# Fitting a nanobody to a Streptomyces HEPN domain

A leucine on one of the target's helices meets three aromatic side chains of the starting nanobody, with an aspartate about one turn away. The target is a SAV-6107-like HEPN domain-containing protein from Streptomyces.

Target sequence: MDHEHWLRGQRLEACRALLAAYDEYAIAASMLTRALEREVEGSRDIGHAFGQAVSAFRNAYWQVRLVGSADVREHASRLRRHFEDHKDCVDQWLDAVLSMQGATIASARAEEERLRVQLGELHDAFMETASRAVSERPANA

Starting nanobody: DVQLQESGGGLVQAGGSLRLSCAASGSISSLSSVGWWRQAPGKEREFVARISKKGETLLADSVKGRFTISIDSAENTLALQMNRLKPEDTAVYYCFALKYAFYWGQGTQVTVSS

Co-folded model of the target and the binder:
């Protein structure tokens, strides 16, 4: 198995893993924000799933950094930055509910929606970039 | 997971003081928020105080000016200093932490007699 065949396999797997980790994060974040919409503390299981999804996304991101092409790494980096912004916003919403700060709850809720839409757009852009990178043939390999 | 253990509760006369402590498994500085809730018999839980990740303190209006919240980084503990205690402060006090999820201790009883 030559180096280019091996590297293409590693790149495919890294991209697949990041997309899967994004999907799990989106599900976990949705479950947590639905609880926060009702201004309840949310279940411990929902919170643990959210924390696990955050860790999994970060780990998958580093795999893309290790083996991804420049274009794939660039799109993954944009996705990672918006992921961190969204995760920080959810954390702020959690703290505001716990601390019973109504104005902060309202602003965090609105910002989460905005960031969630942006994050979805970057996820779609990464998927397109990853699809192109996987389907391209190496020149004169 | 974060594990939390409260201590320092007890019986005290109105006007008196108590200091509650909360020990955490792992670094308190790694937490998004740490603080205290309380629950009086027959009532819902009530927010008391917290310190944010940035070190900002927030106290409930009912305890502002009487309670002080602090972190001892060397001991890895969260503390609640309660002064000028009133019978209305009688409750089980729970330490809480936020790190991706909510964590609660088992609680410590504070009873303020008139």
């Amino acid at each position: 198995m030559d180096h280019e065949h091996w590297l293409r396999g590693q790149r495919l797997e890294a991209c697949r893993a990041l997309l899967a980790a994004y999907d799990e994060y989106a599900i976990a974040a949705s479950m947590l924000t639905r609880a926060l919409e009702r201004e309840v503390e949310g279940s411990r299981d929902i919170g643990h799933a959210f924390g696990q999804a955050v860790s999994a996304f970060r780990n998958a991101y580093w795999q893309v950094r290790l083996v991804g092409s420049a274009d794939v790494r660039e799109h993954a980096s944009r996705l990672r930055r918006h992921f961190e912004d969204h995760k920080d916003c959810v954390d702020q919403w959690l703290d505001a509910v716990l601390s019973m700060q109504g104005a902060t709850i309202a602003s965090a809720r609105a910002e989460e929606e905005r960031l969630r839409v942006q994050l979805g757009e970057l996820h779609d852009a990464f998927m397109e970039t990853a699809s192109r990178a996987v389907s391209e043939r190496p020149a004169n390999a | 997971d974060v594990q939390l253990q409260e201590s320092g509760g007890g019986l005290v006369q109105a006007g008196g003081s108590l200091r509650l402590s909360c020990a955490a498994s792992g670094s308190i500085s790694s937490l998004s928020s740490v603080g205290w809730w309380r629950q009086a018999p027959g009532k819902e839980r009530e927010f008391v105080a917290r310190i944010s990740k940035k070190g900002e303190t927030l106290l409930a209006d009912s305890v502002k000016g009487r309670f002080t919240i602090s972190i001892d980084s060397a001991e890895n503990t969260l503390a609640l200093q309660m002064n000028r205690l009133k019978p209305e402060d009688t409750a089980v006090y729970y330490c809480f932490a936020l790190k991706y999820a909510f964590y609660w201790g088992q609680g410590t009883q504070v009873t303020v007699s008139s």

All structures and binding changes here are computed, not measured in a laboratory. Numbering runs sequentially along each chain rather than following an antibody scheme. Every mutation is made in the binder, and each mutant is compared with the template, the best design so far.

## F96S and A101D

In CDR3, F96 rests on target L98 and A101 on target G47. True or false: F96S with A101D changes binding very little.

Prediction: False; binding deteriorates sharply. No reliable pose emerges, and the two mutations' effects cannot be separated.

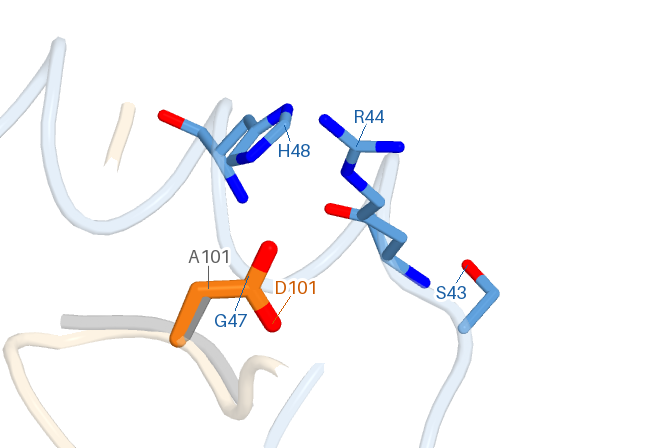
A101D is overlaid on the template's pose near target S43, R44, G47 and H48, with the old side chain gray, the new one orange and target residues blue. These views use one predicted model apiece and draw its polar contacts as dashes; the description keeps to bonds found in a majority of the models.

## F96W

Binder F96 lies against target L98. Would F96W be a gain or a loss for binding?

Prediction: Neither one. Tryptophan keeps the contact, and binder L98 now also reaches target L98, but the larger ring seems to add little. The template keeps F96.

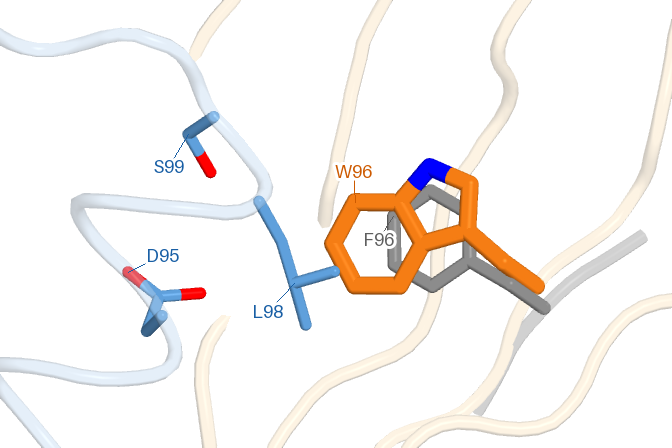
F96W is shown with target D95, L98 and S99.

## L98F

The binder's own L98, in CDR3, touches target L94 and D95. Does L98F reduce affinity?

Prediction: Yes, affinity seems to fall steeply. The mutant cannot be placed with confidence, so contacts offer no explanation.

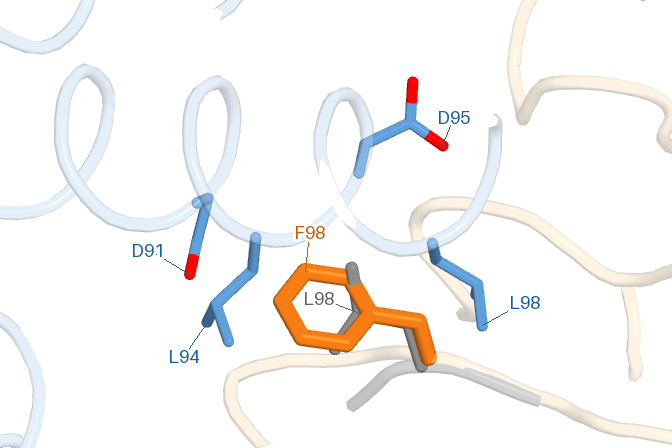
L98F is overlaid on the template's pose beside target D91, L94, D95 and L98.

## S32E and S33T

In CDR1, S32 grazes target D91, and S33 hydrogen-bonds to target D95. True or false: S32E with S33T leaves binding much the same.

Prediction: False; binding is far worse, with no dependable pose. Glutamate may be repelled by the target's aspartates, or threonine may crowd them.

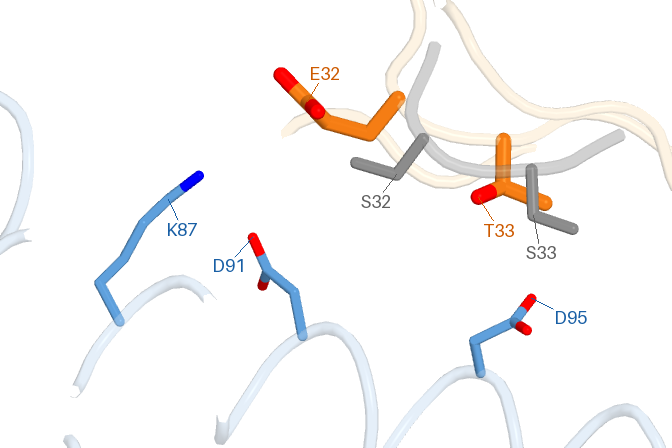
S32E and S33T appear with target K87, D91 and D95.

## L31F and F102V

L31 in CDR1 has no stable target contact, while F102 in CDR3 meets target E41, L94 and L98. Would L31F with F102V be a gain or a loss?

Prediction: A gain, and this mutant becomes the template. V102 touches target E41 and L98, binder Y100 picks up target F50, and F31 still has no steady partner. Valine may let CDR3 settle better, or F31 may act indirectly; neither is tested alone.

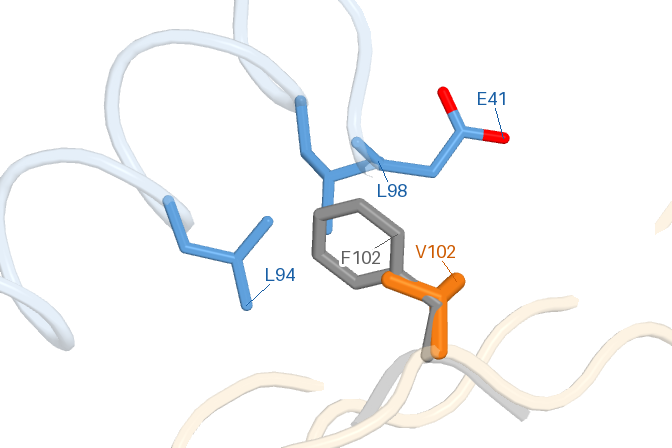
F102V is shown with target E41, L94 and L98.

## V102L

Binder V102 sits against target E41 and L98. Does V102L reduce affinity?

Prediction: Yes, affinity seems to drop greatly, and no convincing pose remains. Since the larger phenylalanine fits in the starting design, shape or loop context may matter more than size.

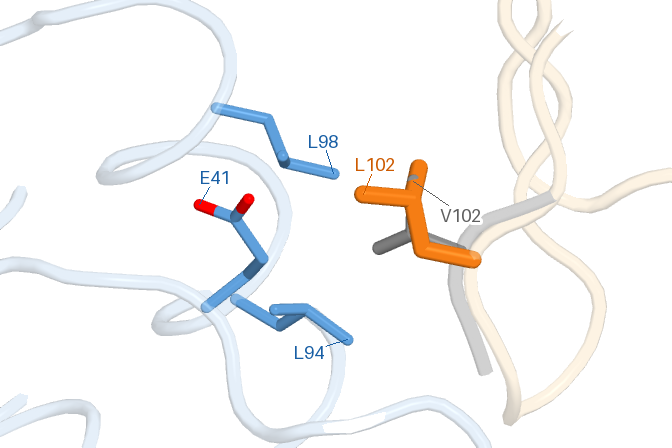
V102L appears beside target E41, L94 and L98.

## L98I

Binder L98 now contacts target L94, D95 and L98. True or false: compared with the template, L98I changes binding very little.

Prediction: True. Isoleucine, similar in size and hydrophobicity, keeps those partners, and binder Y100 touches target K87. The mutation is not carried forward.

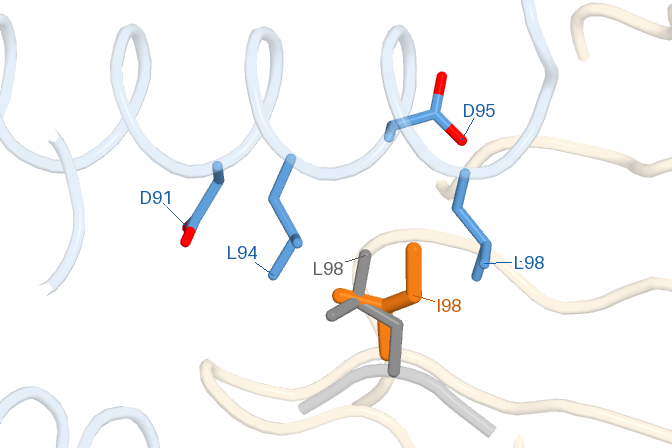
L98I is shown with target D91, L94, D95 and L98.

## L98F alongside F31 and V102

Binder L98 still lies on target L94, D95 and L98. Would L98F be a gain or a loss in this template?

Prediction: A gain, and F98 joins the template. The ring keeps the same partners, while binder Y100 gains target K87, A101 gains target H48, and W104 hydrogen-bonds to target E41. The same mutation fares badly in the starting design, so its effect depends on L31F, F102V or both. Plausibly, the smaller V102 leaves room for the ring.

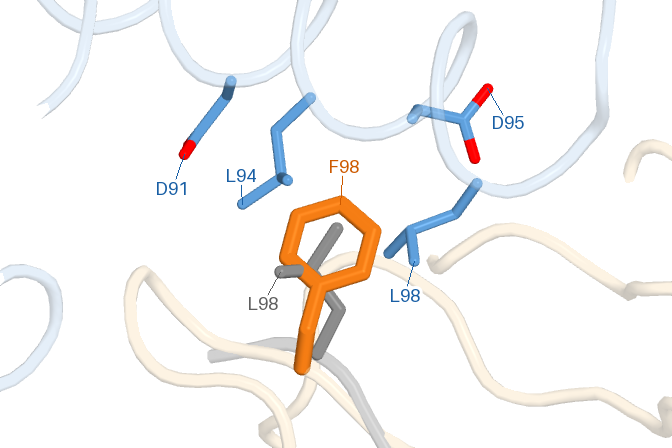
L98F appears among target D91, L94, D95 and L98.

## S33D

Binder S33 forms a hydrogen bond with target D95. Does S33D reduce affinity?

Prediction: Yes, affinity seems to decrease sharply. No trustworthy pose is found, probably because two negative charges would face each other.

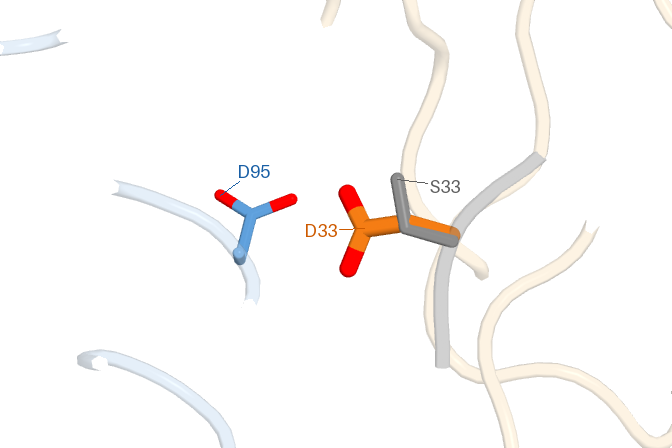
S33D is overlaid on the template's pose next to target D95.

## A101L

Binder A101 nestles against target G47 and H48. True or false: A101L makes little difference to binding.

Prediction: False; binding deteriorates greatly. Leucine touches target R44 and G47, but binder Y103 loses target R44 and H48, and W104 loses its packing against target E41. New contacts from binder R50 to target S99 and from F98 to target D91 do not compensate. The extra bulk probably shifts the neighbouring residues off the target.

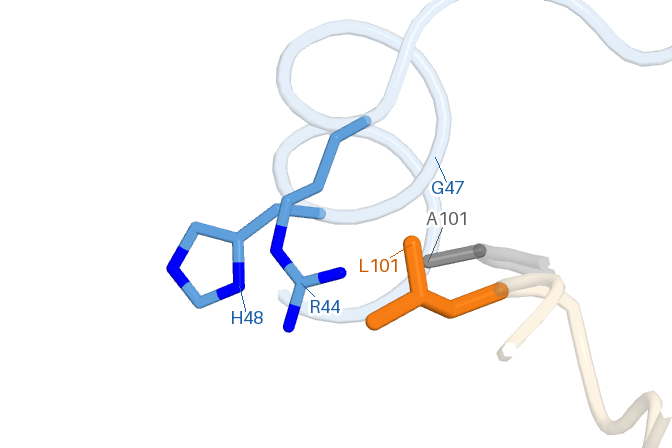
A101L is shown with target R44, G47 and H48.

## L58G

L58 in CDR2 leans on target Q101, a loop residue. Would L58G be a gain or a loss?

Prediction: A large loss, leaving the pose uncertain. Glycine removes the packing side chain and may also loosen the binder's backbone.

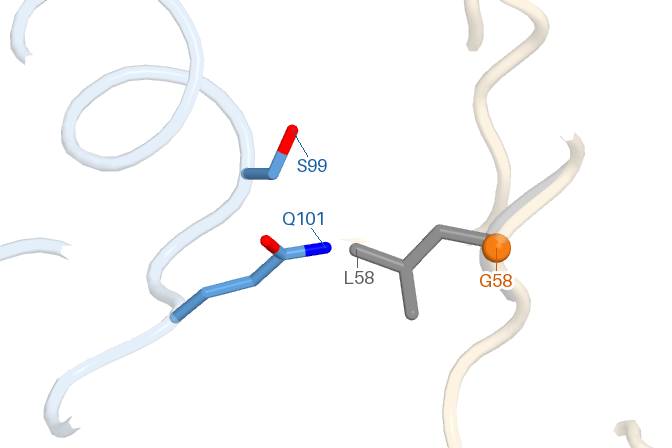
L58G appears with target S99 and Q101.

## S33A

The template's S33 still hydrogen-bonds to target D95. Does S33A reduce affinity?

Prediction: No, affinity seems to increase, and A33 enters the template. Alanine only brushes target D95. That aspartate also pairs with binder R50, so serine's hydrogen bond may not repay the cost of stripping water from its hydroxyl.

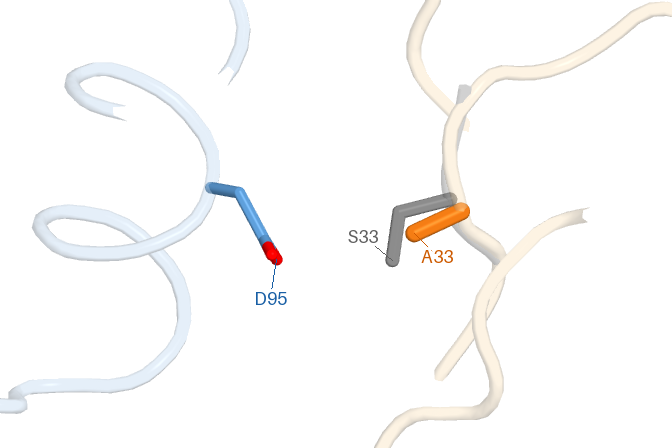
S33A is shown beside target D95.

## S32R and F98V

Binder S32 now hydrogen-bonds to target D91, and F98 covers target L94, D95 and L98. True or false: S32R with F98V changes binding very little.

Prediction: False; binding is much worse, with no reliable pose. Arginine may be too bulky despite its complementary charge, or valine too short to cover the patch.

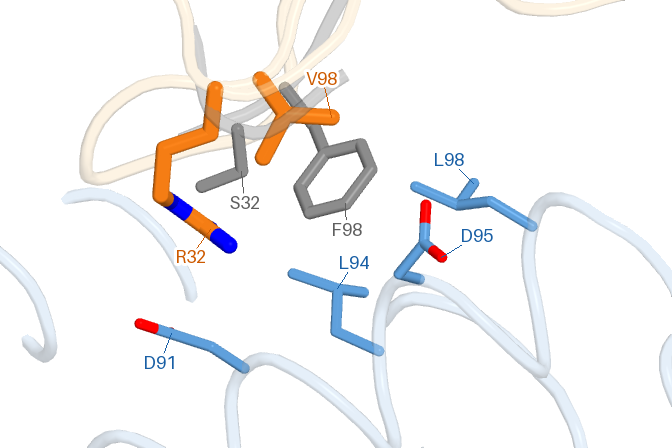
S32R and F98V appear with target D91, L94, D95 and L98.

## F96I

Binder F96 remains against target L98. Would F96I be a gain or a loss?

Prediction: A large loss, and the binder finds no settled position. Isoleucine branches close to the backbone, which may suit this spot poorly.

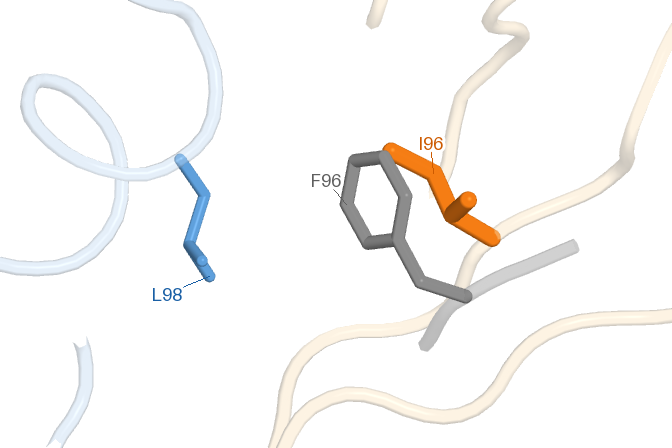
F96I is shown with target L98.

## F96G

F96G removes the binder ring that touches target L98. Does it reduce affinity?

Prediction: No, affinity seems steady. Glycine makes no lasting target contact, which suggests that the ring is dispensable and that isoleucine's trouble is its shape. The template keeps F96.

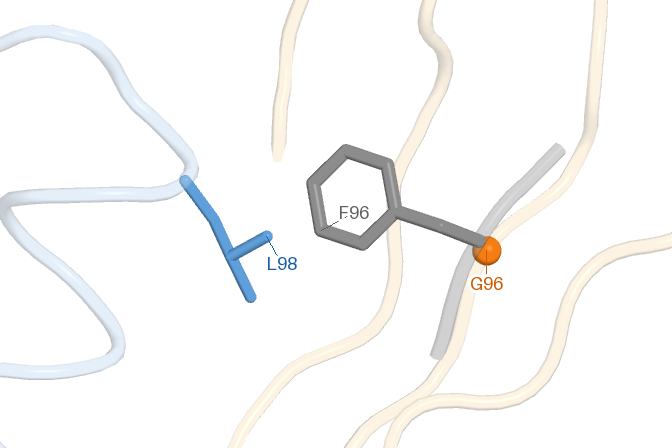
F96G appears beside target L98.

## The design with L31F, S33A, L98F and F102V

The best design overall carries these four mutations. It is predicted to bind far better than the starting nanobody, with a confidently modelled interface.

Final sequence: DVQLQESGGGLVQAGGSLRLSCAASGSISSFSAVGWWRQAPGKEREFVARISKKGETLLADSVKGRFTISIDSAENTLALQMNRLKPEDTAVYYCFAFKYAVYWGQGTQVTVSS

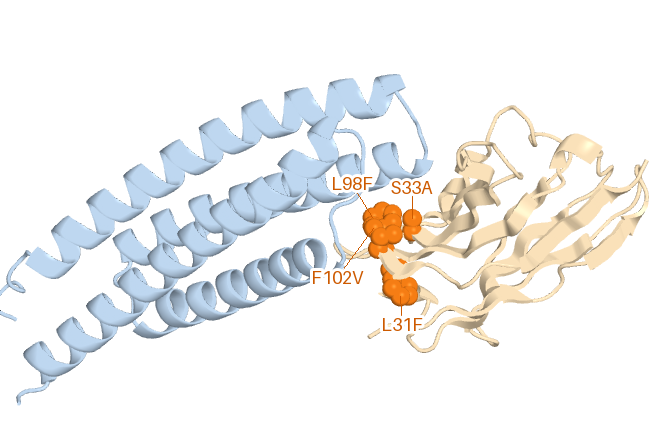
The whole final complex shows the target in pale blue and the binder in pale orange, with side chains that differ from the start as orange spheres.

## What this target wants from a binder

The predictions favor hydrophobic cover over target L94 and L98. Binder F98 and V102 supply it together, in a design that also carries F31, while W37 packs against target L98 and hydrogen-bonds to its backbone. Binder F47 and L58 rest on the adjoining target stretch from S99 to Q101.

At the acidic patch, the favored design pairs binder S32 with target D91 and binder R50 with target D95, with a small alanine at binder position 33. Alanine also suits binder position 101, facing target G47 and H48. Around it, binder Y100 meets target F50, G51 and K87, Y103 meets target R44 and H48, and W104 meets target E41. These three aromatics, like W37, F47 and R50, are never mutated, so their roles rest on modelled contacts alone.

In the binder, the predictions disfavor aspartate at 33, glycine at 58, isoleucine at 96, leucine at 101 or 102, and phenylalanine at 98 while L31 and F102 remain. They favor choosing neighbouring side chains as a set, because the same mutation can hurt one template and help another.